Antibody Fv variants against HypC

The target is the bacterial hydrogenase assembly protein HypC: MCVAIPSCIVVKEDLMAIVEVYGAQRRVSLLLLPEEVVVGDYVLVHAGFAIQKVDPAVGRESLDLFDQVLASMARTDHA

The starting Fv, with its heavy chain (HC) and light chain (LC) each numbered sequentially: VH: QVQLVQSGAEVKKPGSSVKVSCKASGYNFSSSAISWVRQAPGQGLEWMGRILPLYDTTNYAQKFQGRVTITADKSTSTAYMELSSLRSEDTAVYYCARQDEDTVDQMALDYWGQGTTVTVSS VL: QSVLTQPPSASGTPGQRVTISCSGSSSNIGYGSVNWYQQLPGTAPKLLIYDDNKRHRGVPDRFSGSKSGTSASLAISGLQSEDEADYYCAAFDFKLQVGVFGGGIKLTVL

The predicted pose of the binder on its target:
Amino acid sequence: MCVAIPSCIVVKEDLMAIVEVYGAQRRVSLLLLPEEVVVGDYVLVHAGFAIQKVDPAVGRESLDLFDQVLASMARTDHA
Amino acid sequence: QVQLVQSGAEVKKPGSSVKVSCKASGYNFSSSAISWVRQAPGQGLEWMGRILPLYDTTNYAQKFQGRVTITADKSTSTAYMELSSLRSEDTAVYYCARQDEDTVDQMALDYWGQGTTVTVSS
Amino acid sequence: QSVLTQPPSASGTPGQRVTISCSGSSSNIGYGSVNWYQQLPGTAPKLLIYDDNKRHRGVPDRFSGSKSGTSASLAISGLQSEDEADYYCAAFDFKLQVGVFGGGIKLTVL
């Protein structure tokens, strides 16, 4: 499964962005992205830069899969 | 065991170029950014630029734009900084430093090379 | 002129607490994270604090960082003679899209 977790752009101003995954926000640069992005887009972040735009459906599917893994782990933590 | 080992000191004439190497070991070279920072005698630290070897992407401080070229050779885990059209005020110690693998902070530089002294004189 | 502003020097006596300041803007310290470096004479800088207030591995507890708005502080408690060094703040400037350092503070331990 995908080890990388796409982050959602929640604020954008010029080349500055705040991205979010599971409520954790990070400040990243958009300088190195080859294409335009808007709030609601999913991106992969590396070394403090957004490096790739990800299809929203793929981004959601990746997060849904990760949620299922976390839920499964939560059921077994107290065993 | 992360280690950054830089090339030796250089004496250069004005108008020439210098290329400093930074050989990395003990980590995944491709996935961590390398920044280049210089320090003139008696002066503070000055960020020059960086490279992320995995994507071969760079960004430079405006002051050095057009004179600096930062490159990386993934097969030898070596980063390079080349500064052209040297002037006497380029006399400095030049450092390479890697970005911490576990942070998105571009200026969290957790390991530094030993520095390379470049002297520009007639 | 440094993008991040630091006073040129500070001093203290052994055992004291000293605070070293750094002033930036909304596009650097106010937007992202601040980092702190110690530089002993003739050596490369050493990362002390990252992500505003997190100590790098091996850094003593007497070093602490904090941030408020566009300003940041490095505090050194229980000051020791080996703390005599130059101290730099650093940040990424998201408007300029470059790394920036403060001008450095020479700390003298009397």

Every structure and binding effect here is a computer prediction, not a measurement.

1. What happens when HC Q99T and LC F92Y replace a glutamine that hydrogen-bonds to the backbone of target Ala47 and a ring that rests on target Phe49? The pair is predicted to diminish binding, and the starting design remains the reference for comparison. No reliable bound structure emerges, so contacts cannot show which mutation is responsible.

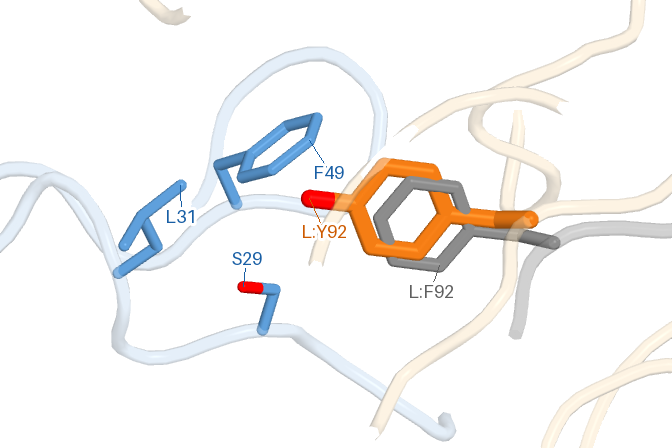
LC F92Y is shown with the old side chain in gray, the new one in orange, and target Ser29, Leu31 and Phe49 in blue. Only one of the repeated predictions is pictured each time, with dashes for its possible hydrogen bonds; the text goes by what most predictions agree on, which may be fewer bonds.

2. What does LC Y31I do, given that the tyrosine lies against target Met16 and Arg27 and hydrogen-bonds to the Ala17 backbone? It is predicted to diminish binding. Isoleucine keeps the Met16 contact and a backbone hydrogen bond to Arg27, but loses the Arg27 packing and the Ala17 bond. A flat ring probably covers these target strands better than a branched side chain.

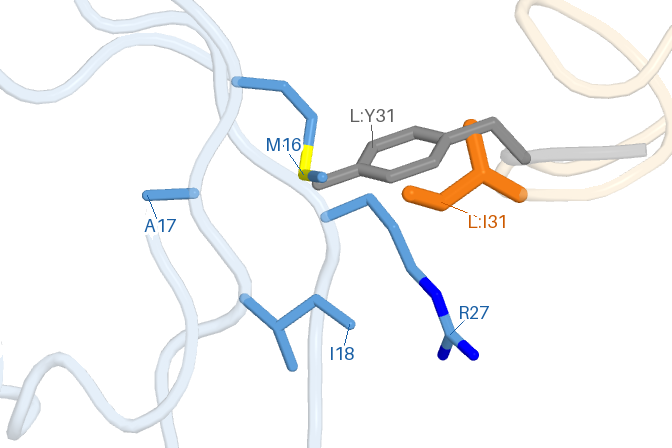
LC Y31I is shown beside target Met16, Ala17, Ile18 and Arg27.

3. What if the same tyrosine undergoes LC Y31F, while HC T57L replaces a threonine touching target Leu32? This step is predicted to boost binding and becomes the reference. LC Phe31 lacks the hydroxyl but covers target Met16, Ile18 and Arg27. HC Leu57 stays on target Leu32, and HC Leu52 gains target Phe49. Both mutations plausibly suit their hydrophobic neighbors, though neither can be credited alone.

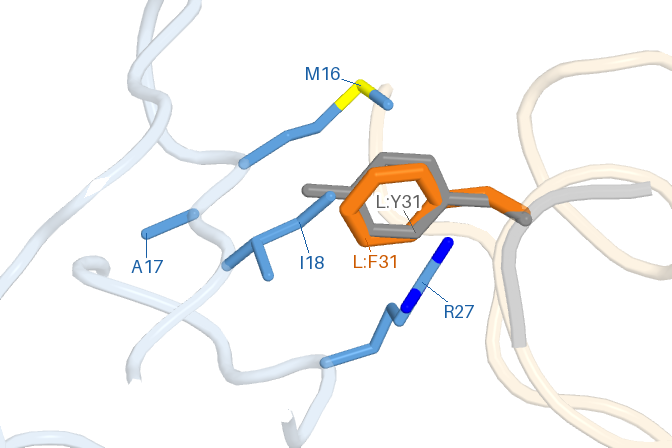
LC Y31F appears with target Met16, Ala17, Ile18 and Arg27.

4. How do HC A33G and HC N59S fare, where alanine grazes target Ala47 and asparagine leans on target Leu31? They are predicted to diminish binding sharply. Glycine makes no lasting contact, and serine hardly reaches Leu31. HC Leu52 also loses target His46, and LC Phe92 loses target Phe49, suggesting that the smaller residues leave their surroundings less well supported.

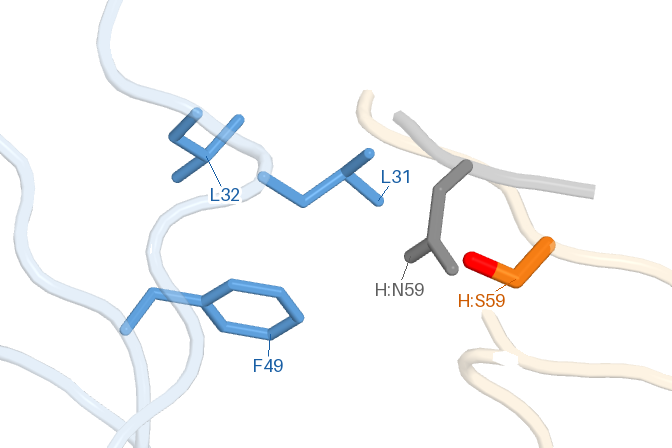
HC N59S is drawn with target Leu31, Leu32 and Phe49.

5. What about HC N59M at that Leu31 contact, together with HC Q106L, where glutamine touches target Gly48 and Phe49 and hydrogen-bonds to the Gly48 backbone? Predicted binding is greatly diminished. Two polar amides give way to hydrophobic groups, but without a dependable model of the complex the cause stays open.

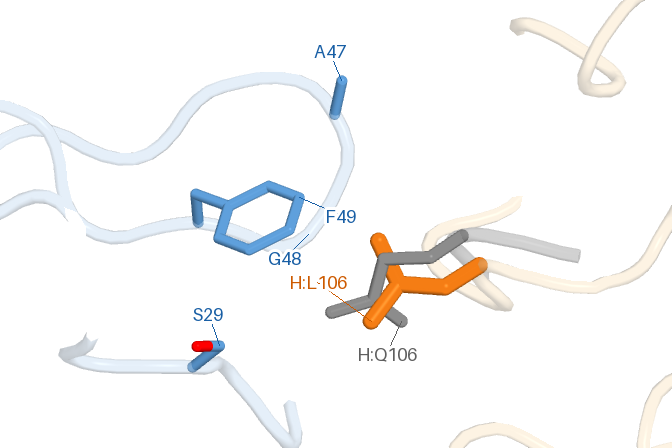
HC Q106L is shown near target Ser29, Ala47, Gly48 and Phe49.

6. What follows from HC L54I and HC Y55N, where leucine brushes target His46 and tyrosine lies across target His46 and Ile51? Together they are predicted to diminish binding severely. The Fv cannot be placed with confidence. Losing the broad tyrosine ring is a plausible cause, though this step does not isolate it.

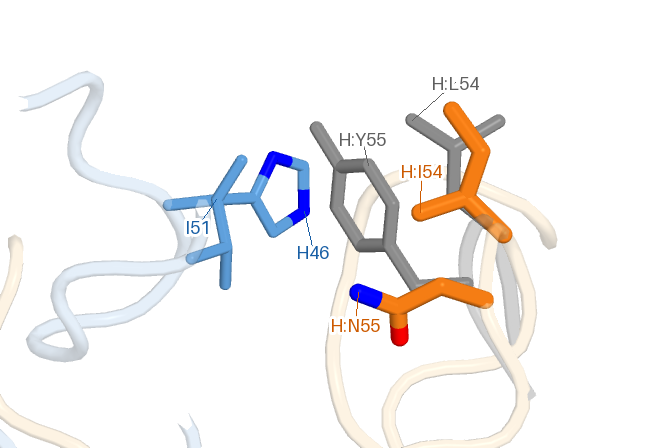
HC Y55N and HC L54I are laid onto the earlier design's pose beside target His46 and Ile51.

7. What comes of HC E101D, V104D and Q106P in CDR-H3, where glutamate has no steady partner, valine touches target Arg26 and Gly48, and glutamine engages target Gly48 and Phe49? The trio is predicted to boost binding and is carried forward as the reference. HC Asp104 forms a salt bridge with target Arg26, HC Pro106 rests on target Phe49, and HC Asp101 remains unengaged. HC Arg50 gains a hydrogen bond to the target Ala47 backbone and HC Tyr55 one to target His46, while HC Leu52 leaves Phe49. Charge pairing or a loop stiffened by proline could contribute.

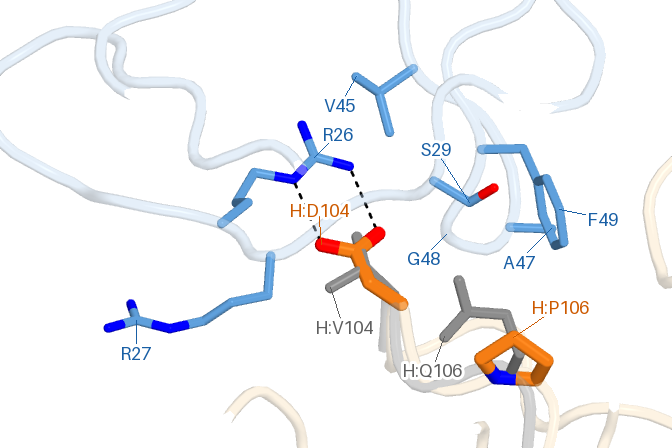
HC V104D and HC Q106P appear with target residues including Arg26, Gly48 and Phe49.

8. How does the design respond to HC D104T at that salt bridge, plus HC P106L and LC F92W at two contacts with target Phe49? The combination is predicted to diminish binding greatly. Threonine touches target Arg26 without pairing charges, leucine and tryptophan both meet Phe49, and LC Gln97 gains a hydrogen bond to the target Leu15 backbone. The bulkier residues may fit poorly around Phe49, but the contacts do not settle it.

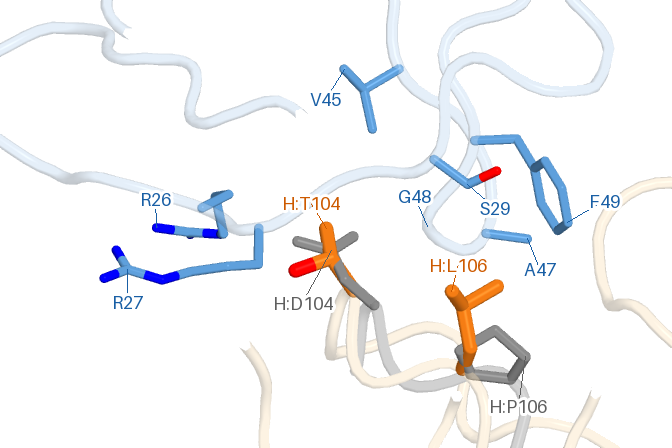
HC D104T and HC P106L are drawn with target residues including Arg26, Gly48 and Phe49.

9. What if HC D104S replaces the partner of target Arg26, while LC Q97N shortens a glutamine that touches target Leu15 and Leu31 and hydrogen-bonds to Ser29? Binding is predicted to diminish steeply. HC Ser104 makes a backbone hydrogen bond with target Gly48, and LC Asn97 keeps target Ser29 and Leu31 but loses Leu15. HC Asn59 leaves target Leu31, and HC Pro106 shifts from target Phe49 to Gly48. Thinner hydrophobic packing may explain the drop.

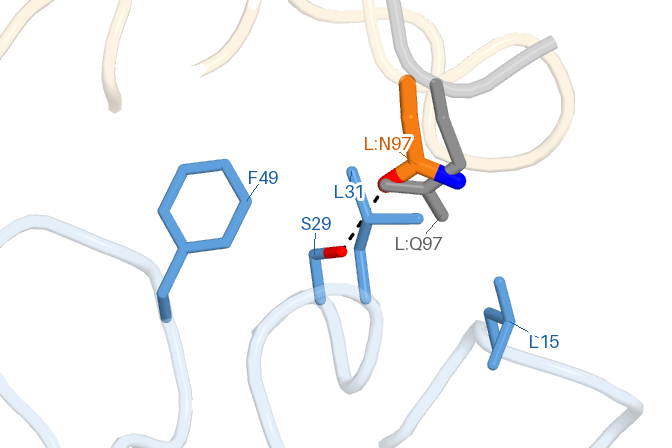
LC Q97N is shown with target Leu15, Ser29, Leu31 and Phe49.

10. What is the effect of HC Q99G, at the hydrogen bond to target Ala47, with LC F31Y, at the ring covering target Met16, Ala17, Ile18 and Arg27? This step is predicted to diminish binding strongly, and it yields no trustworthy complex. Earlier designs accommodate LC Tyr31, so suspicion falls more on the loss of glutamine.

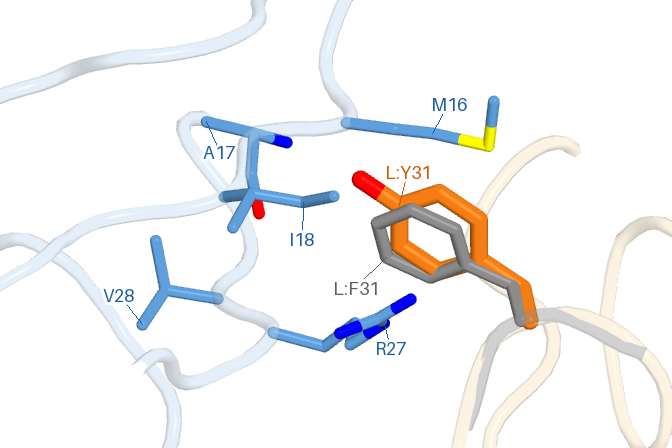
LC F31Y appears beside target Met16, Ala17, Ile18, Arg27 and Val28.

11. How do HC Y55F and HC D104E compare with the tyrosine that hydrogen-bonds to target His46 and the aspartate paired with target Arg26? They are predicted to diminish binding. Phenylalanine keeps the ring contacts without the hydrogen bond. Glutamate keeps the salt bridge, reaches target Val45 and bonds to the Ala47 and Gly48 backbones, while HC Gln99 loses its own bond to Ala47. The longer acid may be displacing a more useful interaction.

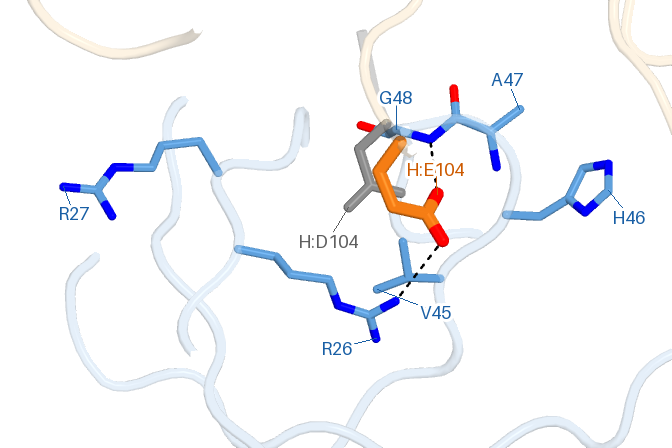
HC D104E is drawn with target residues including Arg26, Val45, Ala47 and Gly48.

12. What happens when HC Y55F, at target His46 and Ile51, joins LC F31H and LC F94M, at two rings that share target Met16 and Arg27? The three are predicted to diminish binding heavily. No reliable arrangement is available to inspect, but a polar histidine and a flexible methionine may cover the target strands less well than two phenylalanines.

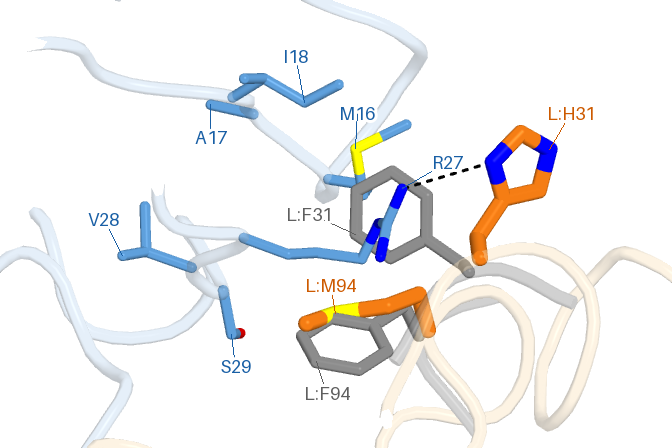
LC F94M and LC F31H appear with target residues including Met16, Arg27, Val28 and Ser29.

13. What does HC R50Q do, where arginine lies against target Phe49 and hydrogen-bonds to the Ala47 backbone? This single mutation is predicted to boost binding, giving a new reference. Glutamine keeps the Phe49 contact, and HC Leu52 gains target Leu32 and Phe49. The Ala47 bond disappears, as do those from HC Ser31 and HC Tyr55 to target His46. A smaller, neutral residue probably allows hydrophobic packing that outweighs these losses.

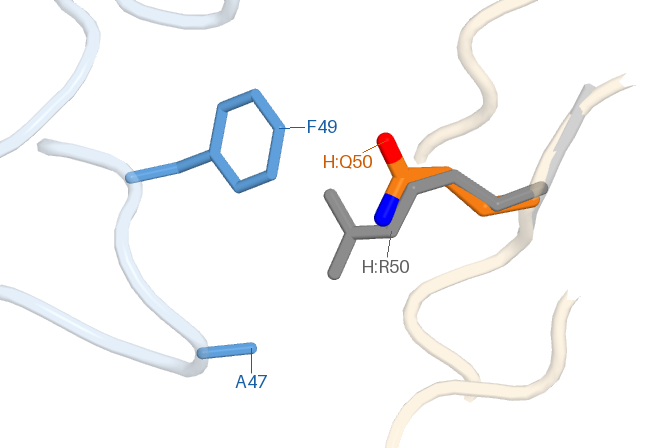
HC R50Q is shown beside target Ala47 and Phe49.

14. What about HC S31D, Q50R and T103Y, where serine skims target His46, glutamine meets target Phe49 and threonine has no stable contact? Predicted binding diminishes. The HC Asp31 backbone and HC Tyr55 hydrogen-bond to target His46, and HC Tyr103 grazes target Ala47. HC Arg50 still meets target Phe49, but HC Leu52 loses both that ring and target Leu32. This mirrors the previous step and suggests that arginine is a cause.

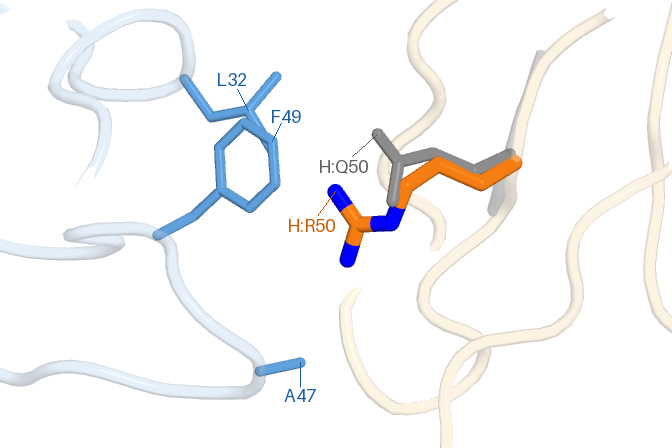
HC Q50R is drawn with target Leu32, Ala47 and Phe49.

15. What does HC D104S do alone, replacing the aspartate that pairs with target Arg26 and touches Gly48? It is predicted to leave binding about unchanged, and the reference keeps aspartate. Serine only brushes target Arg26, Arg27, Ala47 and Gly48, so the salt bridge seems dispensable here. That hints that the accompanying mutations matter more in steps 7 to 9.

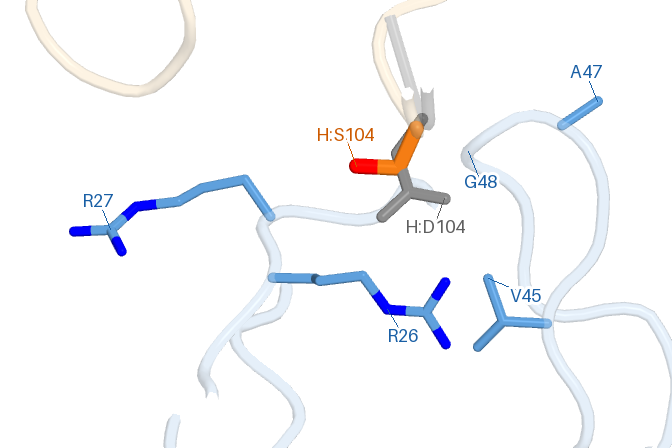
HC D104S appears with target Arg26, Arg27, Val45, Ala47 and Gly48.

The best design is the reference from step 13. Its mutations, HC R50Q, T57L, E101D, V104D and Q106P plus LC Y31F, are together predicted to boost binding greatly over the start.

Its sequence: VH: QVQLVQSGAEVKKPGSSVKVSCKASGYNFSSSAISWVRQAPGQGLEWMGQILPLYDLTNYAQKFQGRVTITADKSTSTAYMELSSLRSEDTAVYYCARQDDDTDDPMALDYWGQGTTVTVSS VL: QSVLTQPPSASGTPGQRVTISCSGSSSNIGFGSVNWYQQLPGTAPKLLIYDDNKRHRGVPDRFSGSKSGTSASLAISGLQSEDEADYYCAAFDFKLQVGVFGGGIKLTVL

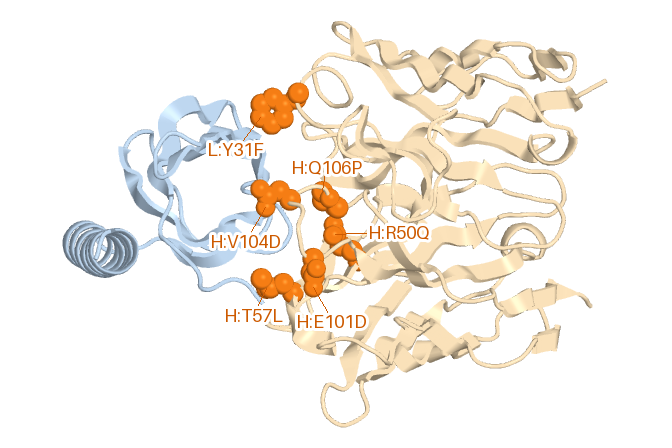
The whole final complex is shown with the target in pale blue, the binder in pale orange and the side chains that differ from the start as orange spheres.

The predictions favor close hydrophobic coverage of HypC. Aromatic LC Phe31 and Phe94 cover the target strands around Met16 and Arg27. Neutral HC Gln50, compact HC Pro106, HC Leu52 and LC Phe92 surround target Phe49, while HC Tyr55 and Leu57 between them cover target His46, Ile51 and Leu32. The favored designs also keep three amides, though none is tested alone: HC Gln99 at the target Ala47 backbone, LC Gln97 at target Ser29 and Leu15, and HC Asn59 at target Leu31. HC position 104 accepts aspartate or serine.

The predictions disfavor isoleucine in place of the ring at LC position 31 and arginine at HC position 50. Less certainly, they disfavor added bulk around target Phe49, shortened amides and loss of the HC Tyr55 ring. Extra hydrogen bonds do not reliably improve predicted binding, especially when they come at the cost of packing.